Designing a minibinder against holo-[acyl-carrier-protein] synthase

This site on the holo-[acyl-carrier-protein] synthase of Acidobacteriota mixes aromatic and aliphatic side chains with charged ones. The chemical problem is to cover the greasy surface without leaving nearby charges stripped of water and unpaired. All structures and outcomes here are computed, not measured.

Target sequence: MILGLGTDVCPAARWQHLLERFGEKALRRVLASEEADYLLRGNRMRLPERAAGRWALREAFGKALGVGLDGWSWKQLRYLDGKLWAEGELAVMIQARGIQRIHGSVTHDGGTAIAVVILEGLDSQARVPIND

Starting minibinder, 94 residues: SVEELVELAESDPEEGRRYFRENKPYLVVAIDDDNLRRIKRLLKRLAKRVLRRRRDRRVRRRLREKIRRADRINDPESVADWMVGVMSFVFSIQ

Folding the sequences together gives this model.
Amino acid sequence: MILGLGTDVCPAARWQHLLERFGEKALRRVLASEEADYLLRGNRMRLPERAAGRWALREAFGKALGVGLDGWSWKQLRYLDGKLWAEGELAVMIQARGIQRIHGSVTHDGGTAIAVVILEGLDSQARVPIND
Amino acid sequence: SVEELVELAESDPEEGRRYFRENKPYLVVAIDDDNLRRIKRLLKRLAKRVLRRRRDRRVRRRLREKIRRADRINDPESVADWMVGVMSFVFSIQ
């Protein structure tokens, strides 16, 4: 059962400007440490678009939850190995809402990152943790 | 800037919403030890002004909670999270 759906678009140029001005602080303020480390080890030419994708995923995730970016820690969400992962207090909140799986996807076109998030779960009796 | 965001929230809320949406990551990342106290002061004052104009008991409770939260946070990450929460709520009730 789909419990939520969110989409967002984020220009890579916005994140190019952020990275030029603030360096890796721009990533570490928003992303999980593991996520930021992964991006910083990768192709620096693609860093702005990849950062924009991670931001768009958070915006889309917030839309899928129905609360935007308010009331949850953005660093407790991460996009690694093509999957979204939730930890800590965010994972507890997700479980309390009956969410069993989090699906996320990012694509890039024309200097823009596009993210989609789908929250999947069972009916009102679902209590299982969000997996891997 | 957070200053521009606060001004727009009261003078032109539709433009403020657009500005917030388009500049949110910049606003978040720009908070540091040098400006967090000033940002807290600006947002507390905004929240107090909005509180004076609202009669709905639930809205008032939410605003008071956000105002009190400011006194318990003193690091850039916490202030950034709080700023997003305050502004999201302020725009949602307009």

The binder meets the site mainly through helix 2, with support from helices 4 and 5. Mutations are always in the binder, and target residues are labelled as such.

The first variant combines Y26M, V28H and K66Y. Y26 lies against target H17 and L18, V28 against target R29 and W74, and K66 pairs with target D70. If tested, it should come out behind the starting design. M26 touches target L18 and F22, but the salt bridge disappears, and H28 loses target W74 and the backbone hydrogen bond to target R29. These losses may share the blame.

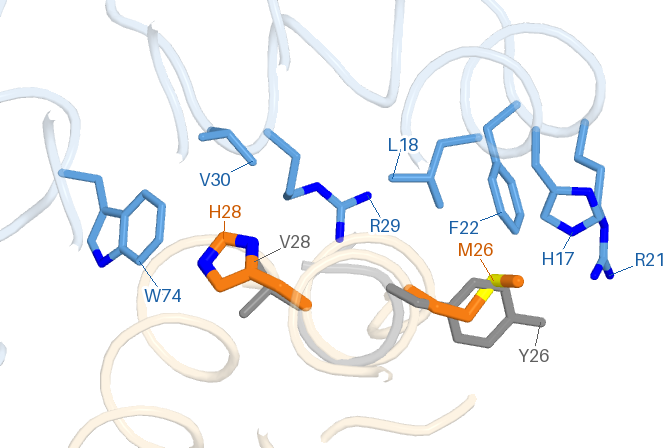
Y26M and V28H near target L18, F22, R29 and W74, with old side chains gray, new ones orange and target residues blue. Here and below, any dashes link polar atoms that lie close in one sampled model; only those that persist from model to model count as bonds in the text.

D32L, K66Q and V84L change a loop residue grazing target K25, the partner of target D70, and a valine against target L69 and W74. They are predicted to weaken binding greatly. L32 meets target K25 and R29, and L84 keeps its neighbours. The likely cost is losing the salt bridge and backbone hydrogen bonds to target K25 and R29.

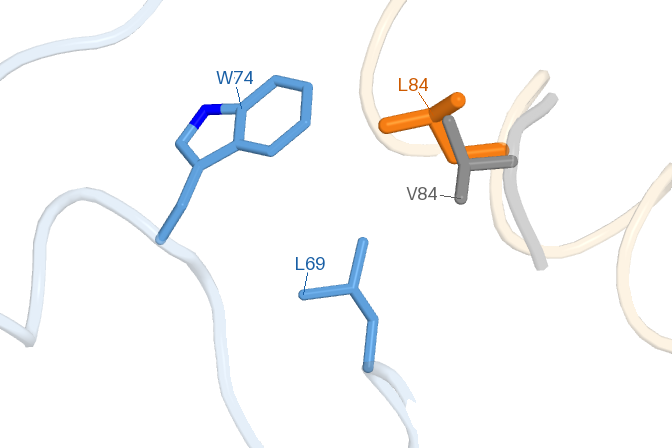
V84L beside target L69 and W74.

Next come V29I, I31V and E77D. V29 sits among target L18, F22, A26 and R29, the I31 backbone bonds to target R29, and E77 touches target K75. This form is predicted to grip more tightly and becomes the best design so far. I29 also reaches target W15 and adds a backbone bond to target R29, V31 keeps its bond, and D77 forms salt bridges with target R29 and K75. Fuller packing and better charge pairing may both contribute.

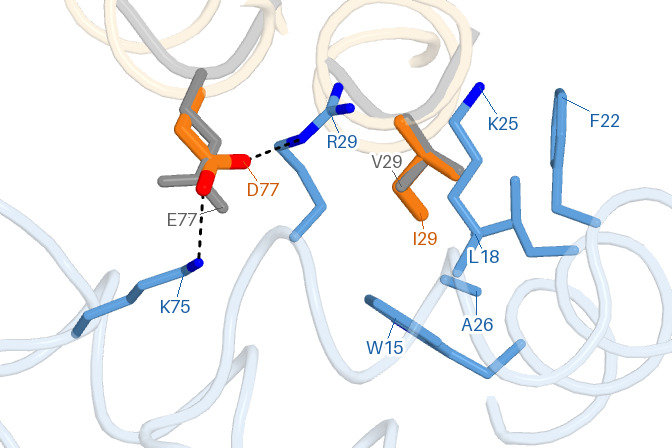
V29I and E77D with target W15, F22, R29 and K75.

Y26W, I29K and R62H alter a tyrosine now against target L18, R21 and F22, the isoleucine in its hydrophobic pocket, and another partner of target D70. They are predicted to reduce affinity sharply. No reliable bound arrangement emerges, plausibly in part because burying lysine is costly.

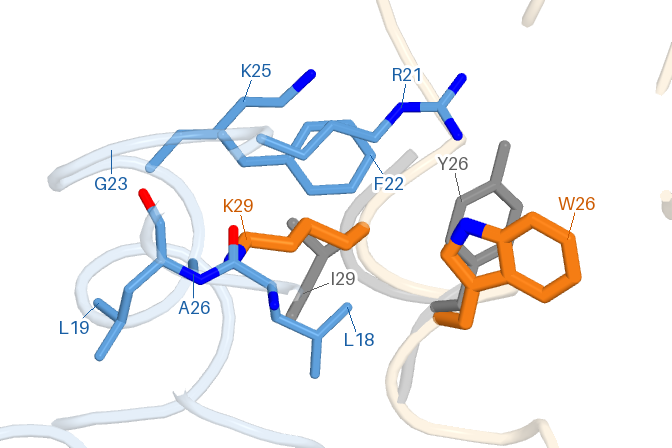
I29K and Y26W laid onto the earlier pose, near target L18, R21 and F22.

A30V, R62K and V84W replace residues touching, respectively, target F22, target D70, and target L69 and W74. In a test, this variant should fall far behind the best design so far. Those contacts persist and W84 adds target E59, so the contacts do not explain the drop.

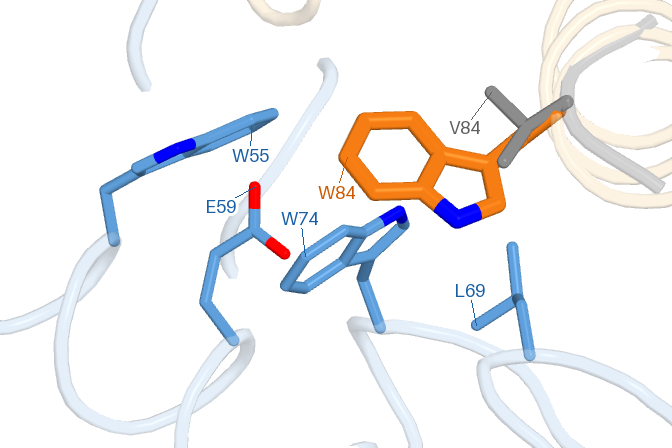
V84W among target W55, E59, L69 and W74.

K24R, I29A and V31S change the lysine against target W55 and E59, the pocket isoleucine, and the loop residue bonded to target R29. Modelled binding weakens. R24 still pairs with target E59 and S31 keeps the backbone bond, but A29 reaches only target F22 and A26, suggesting an underfilled pocket.

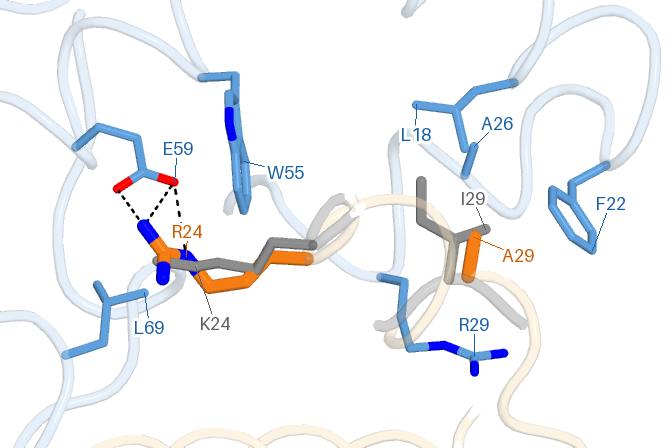
I29A and K24R with target F22, A26, W55 and E59.

P25I, I29H and D77Y replace the proline nestled against target W15, L18 and W55, the pocket isoleucine, and the acid pairing with target R29 and K75. This form is expected to grip far less tightly. I25 keeps the proline's neighbours, H29 loses target W15, and Y77 trades salt bridges for a hydrogen bond to target S73. Poorer packing and lost charge pairing are both plausible causes.

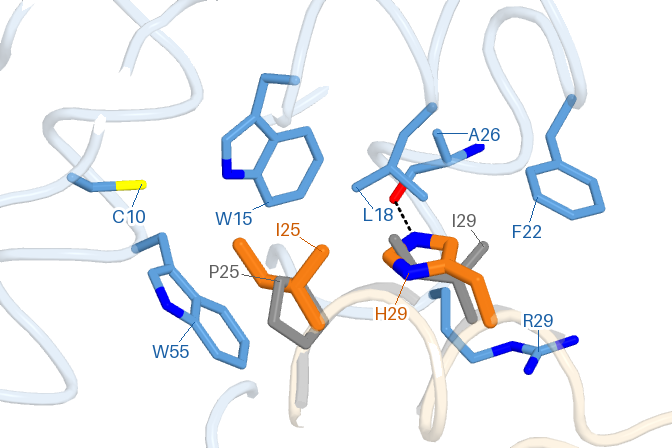
I29H and P25I with target W15, L18, A26 and W55.

Y26V, K66N and V84K affect the ring beside target L18, R21 and F22, a salt bridge to target D70, and the contact with target L69 and W74. Predicted affinity falls steeply. The model finds no dependable placement, so any reason is tentative, but lysine seems ill suited to a greasy patch.

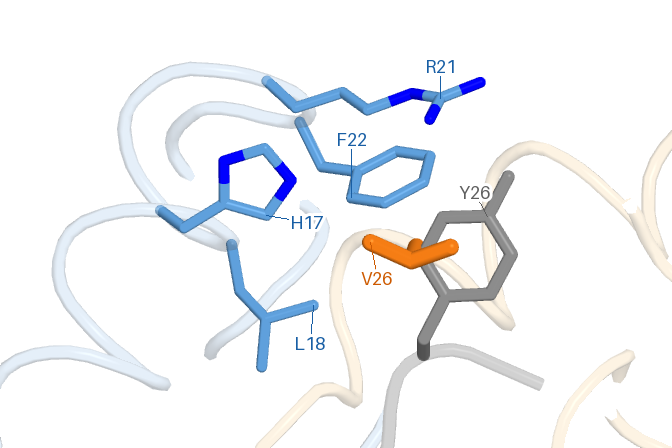
Y26V laid onto the earlier pose, near target L18, R21 and F22.

P25F, I29W and P76W put aromatic rings at the proline facing target W15, L18 and W55, in the pocket, and at a proline skimming target R29. If tested, the variant should trail the best design so far by a wide margin. F25 adds target R14 and W76 meets target K25 and R29, but W29 loses target W15, and binder K24 leaves target W55. The added bulk probably disturbs the seating of helix 2.

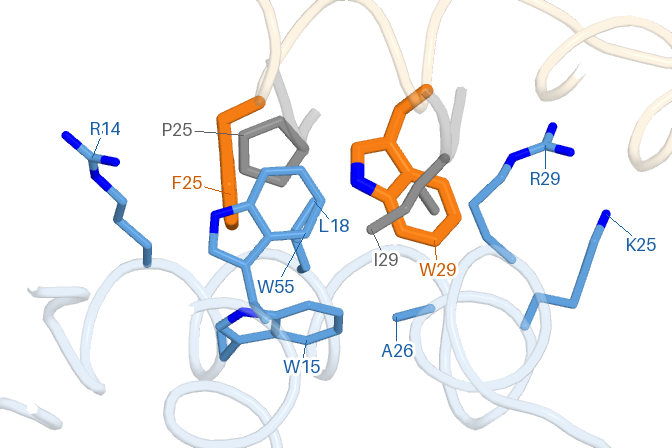
I29W and P25F with target R14, W15, L18 and W55.

P25I, I29S and V31Q revisit the proline by target W55, the pocket, and the loop bond to target R29. They weaken computed binding. I25 and Q31 preserve their predecessors' contacts, while S29 touches only target F22 and A26. As with alanine, a short side chain seems to leave the pocket partly empty.

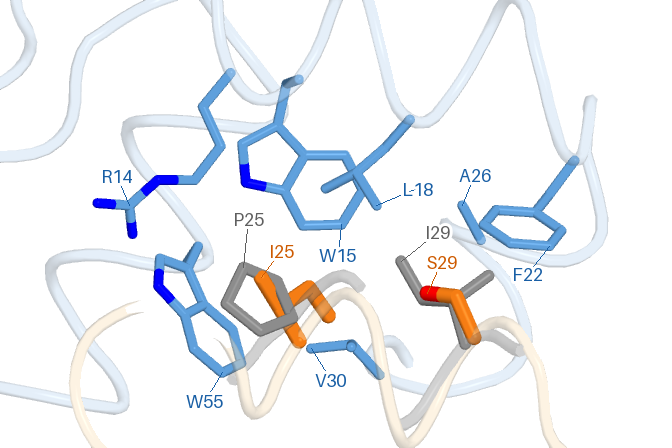
I29S and P25I with target W15, F22, A26 and W55.

K24L, V28M and I29V change the partner of target E59, the valine against target R29 and W74, and the pocket residue. This form should grip less tightly. L24 and M28 both touch target W55 and W74, but the salt bridge is gone and V29 falls short of target W15. The new greasy contacts apparently do not compensate.

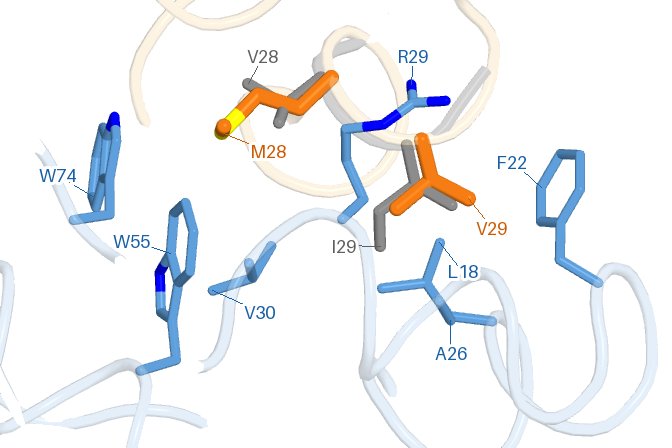
I29V and V28M with target F22, V30, W55 and W74.

V28A, P76L and D81T replace that same valine, the proline near target R29, and an aspartate touching target L69 and bonding to target S73. They are predicted to reduce affinity greatly. The binder shifts, leaving A28 without lasting contact, L76 around target H103 and I118, and T81 brushing target S105. Lost anchoring at positions 28 and 81 may permit the move.

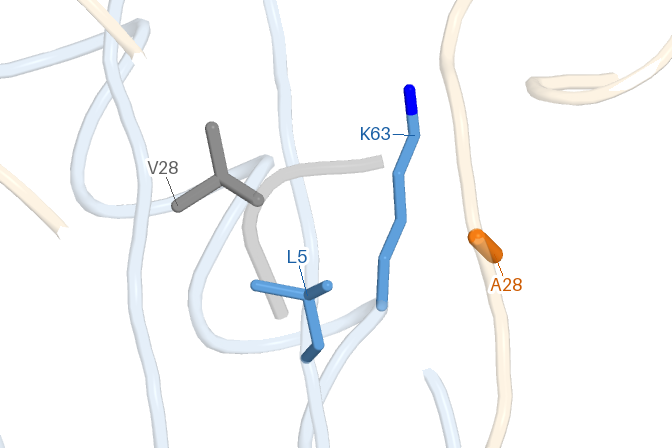
V28A with the old binder laid onto the new pose, near target L5 and K63.

I29L, D32A and V84I alter the pocket residue, the aspartate grazing target K25, and the valine on target L69 and W74. Tested, they should finish far behind the best design so far. I84 keeps its neighbours and A32 brushes target R29, but L29 loses target W15 and L18, and binder V28 and V31 lose their backbone bonds to target R29. Leucine is isoleucine's size, so branching may matter.

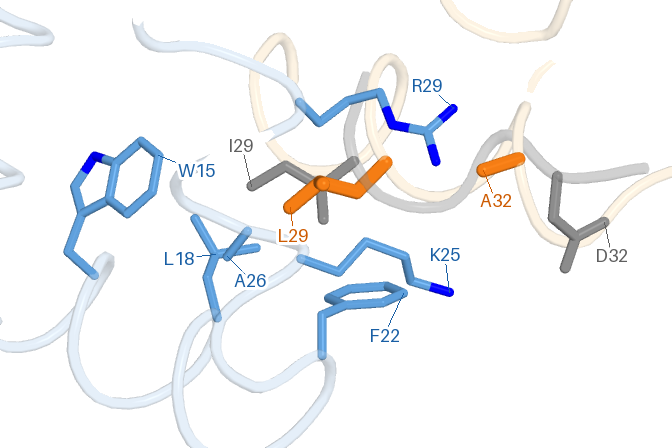
I29L and D32A with target W15, L18, K25 and R29.

V28M, I29E and V31D change residues whose backbones all bond to target R29. Predicted binding weakens greatly. In a shifted pose, D31 pairs with that arginine while M28 only skims it, and E29 grazes target R21. A carboxylate probably cannot settle in the hydrophobic pocket.

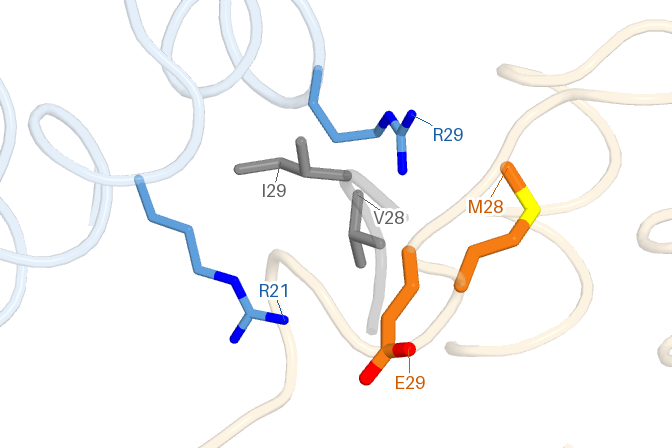
I29E and V28M with the old binder laid onto the new pose, near target R21 and R29.

In K48E, D81Q and F91L, only D81 starts with lasting contacts, to target L69 and S73. This form is predicted to grip more tightly and is carried forward as the best design so far. Q81 lies against target S73 and W74 and hydrogen-bonds to the latter's backbone. Its longer, neutral side chain may suit that spot, though the other mutations could contribute indirectly.

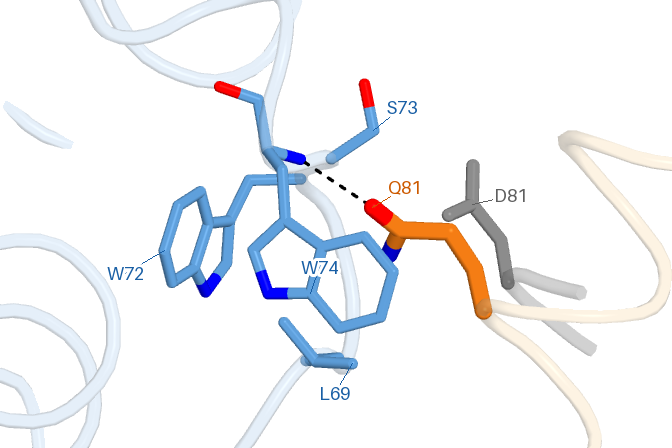
D81Q with target L69, W72, S73 and W74.

I29V, V31I and Q81R restore the original pocket and loop residues beside target R29 and replace the glutamine bonded to target W74. Expected affinity drops sharply, and no convincing complex forms. Since V29 and I31 dock in the starting design, suspicion falls on R81, perhaps repelled by target K75, but it is not tested alone.

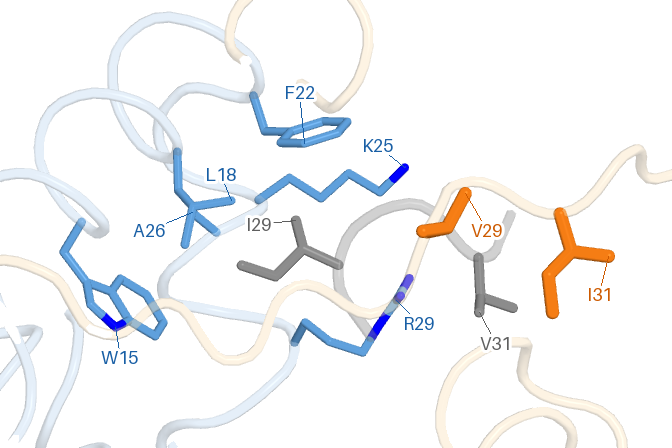
I29V and V31I laid onto the earlier pose, near target W15, F22 and R29.

K66F, P76E and Q81Y change a partner of target D70, the proline near target R29, and the glutamine at target S73 and W74. If tested, they should land far behind the best design so far. The binder docks differently, with none of the new residues in sustained contact, possibly because polar anchors are gone.

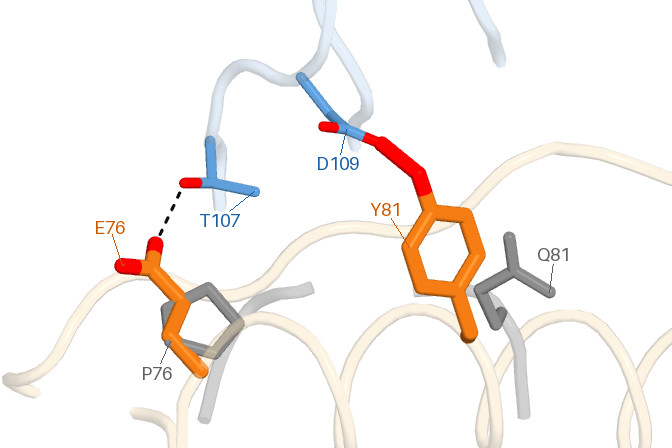
Q81Y and P76E with the old binder laid onto the new pose, near target T107 and D109.

I29D, R62Y and Q81M replace the pocket isoleucine and partners of target D70 and W74. They are predicted to weaken binding severely. No trustworthy pose remains to inspect, but charge in the pocket and lost polar partners are reasonable suspects.

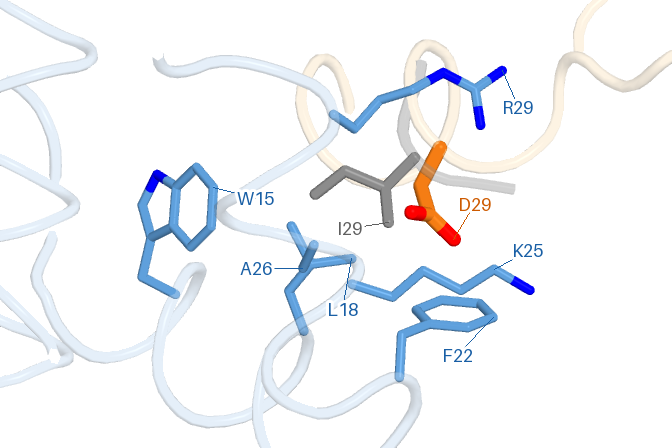
I29D with target W15, L18, F22 and A26.

The best design overall carries V29I, I31V, K48E, E77D, D81Q and F91L. It has a confidently modelled interface and is predicted to bind far better than the start.

Final sequence: SVEELVELAESDPEEGRRYFRENKPYLVIAVDDDNLRRIKRLLKRLAERVLRRRRDRRVRRRLREKIRRADRINDPDSVAQWMVGVMSFVLSIQ

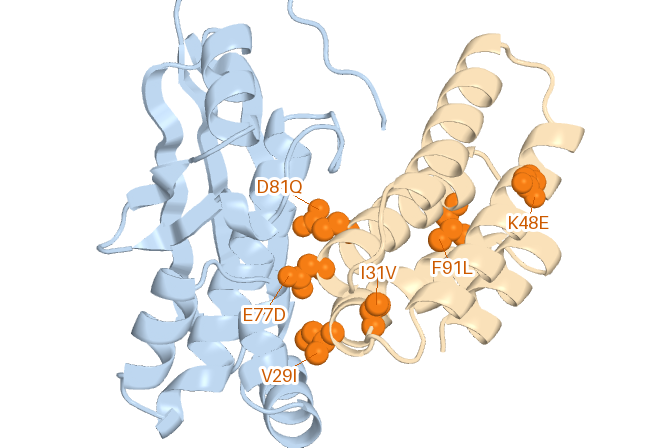
The final complex, with the target pale blue, the binder pale orange and mutated side chains as orange spheres.

Because mutations come in groups, preferences at single positions remain inferences. The predictions favor a compact hydrophobic centre on helix 2, with isoleucine at 29 against target W15, L18, F22 and A26, flanked by P25, Y26, V28 and A30. The backbones at 28, 29 and 31 hold target R29, and valine at 84 covers target L69 and W74.

Around that centre they favor matched polar partners: K24 for target E59, R62 and K66 for target D70, D77 for target R29 and K75, and Q81 for the backbone of target W74. They disfavor variants that make position 29 smaller, charged, aromatic or differently branched, enlarge position 84, or give up the surrounding salt bridges.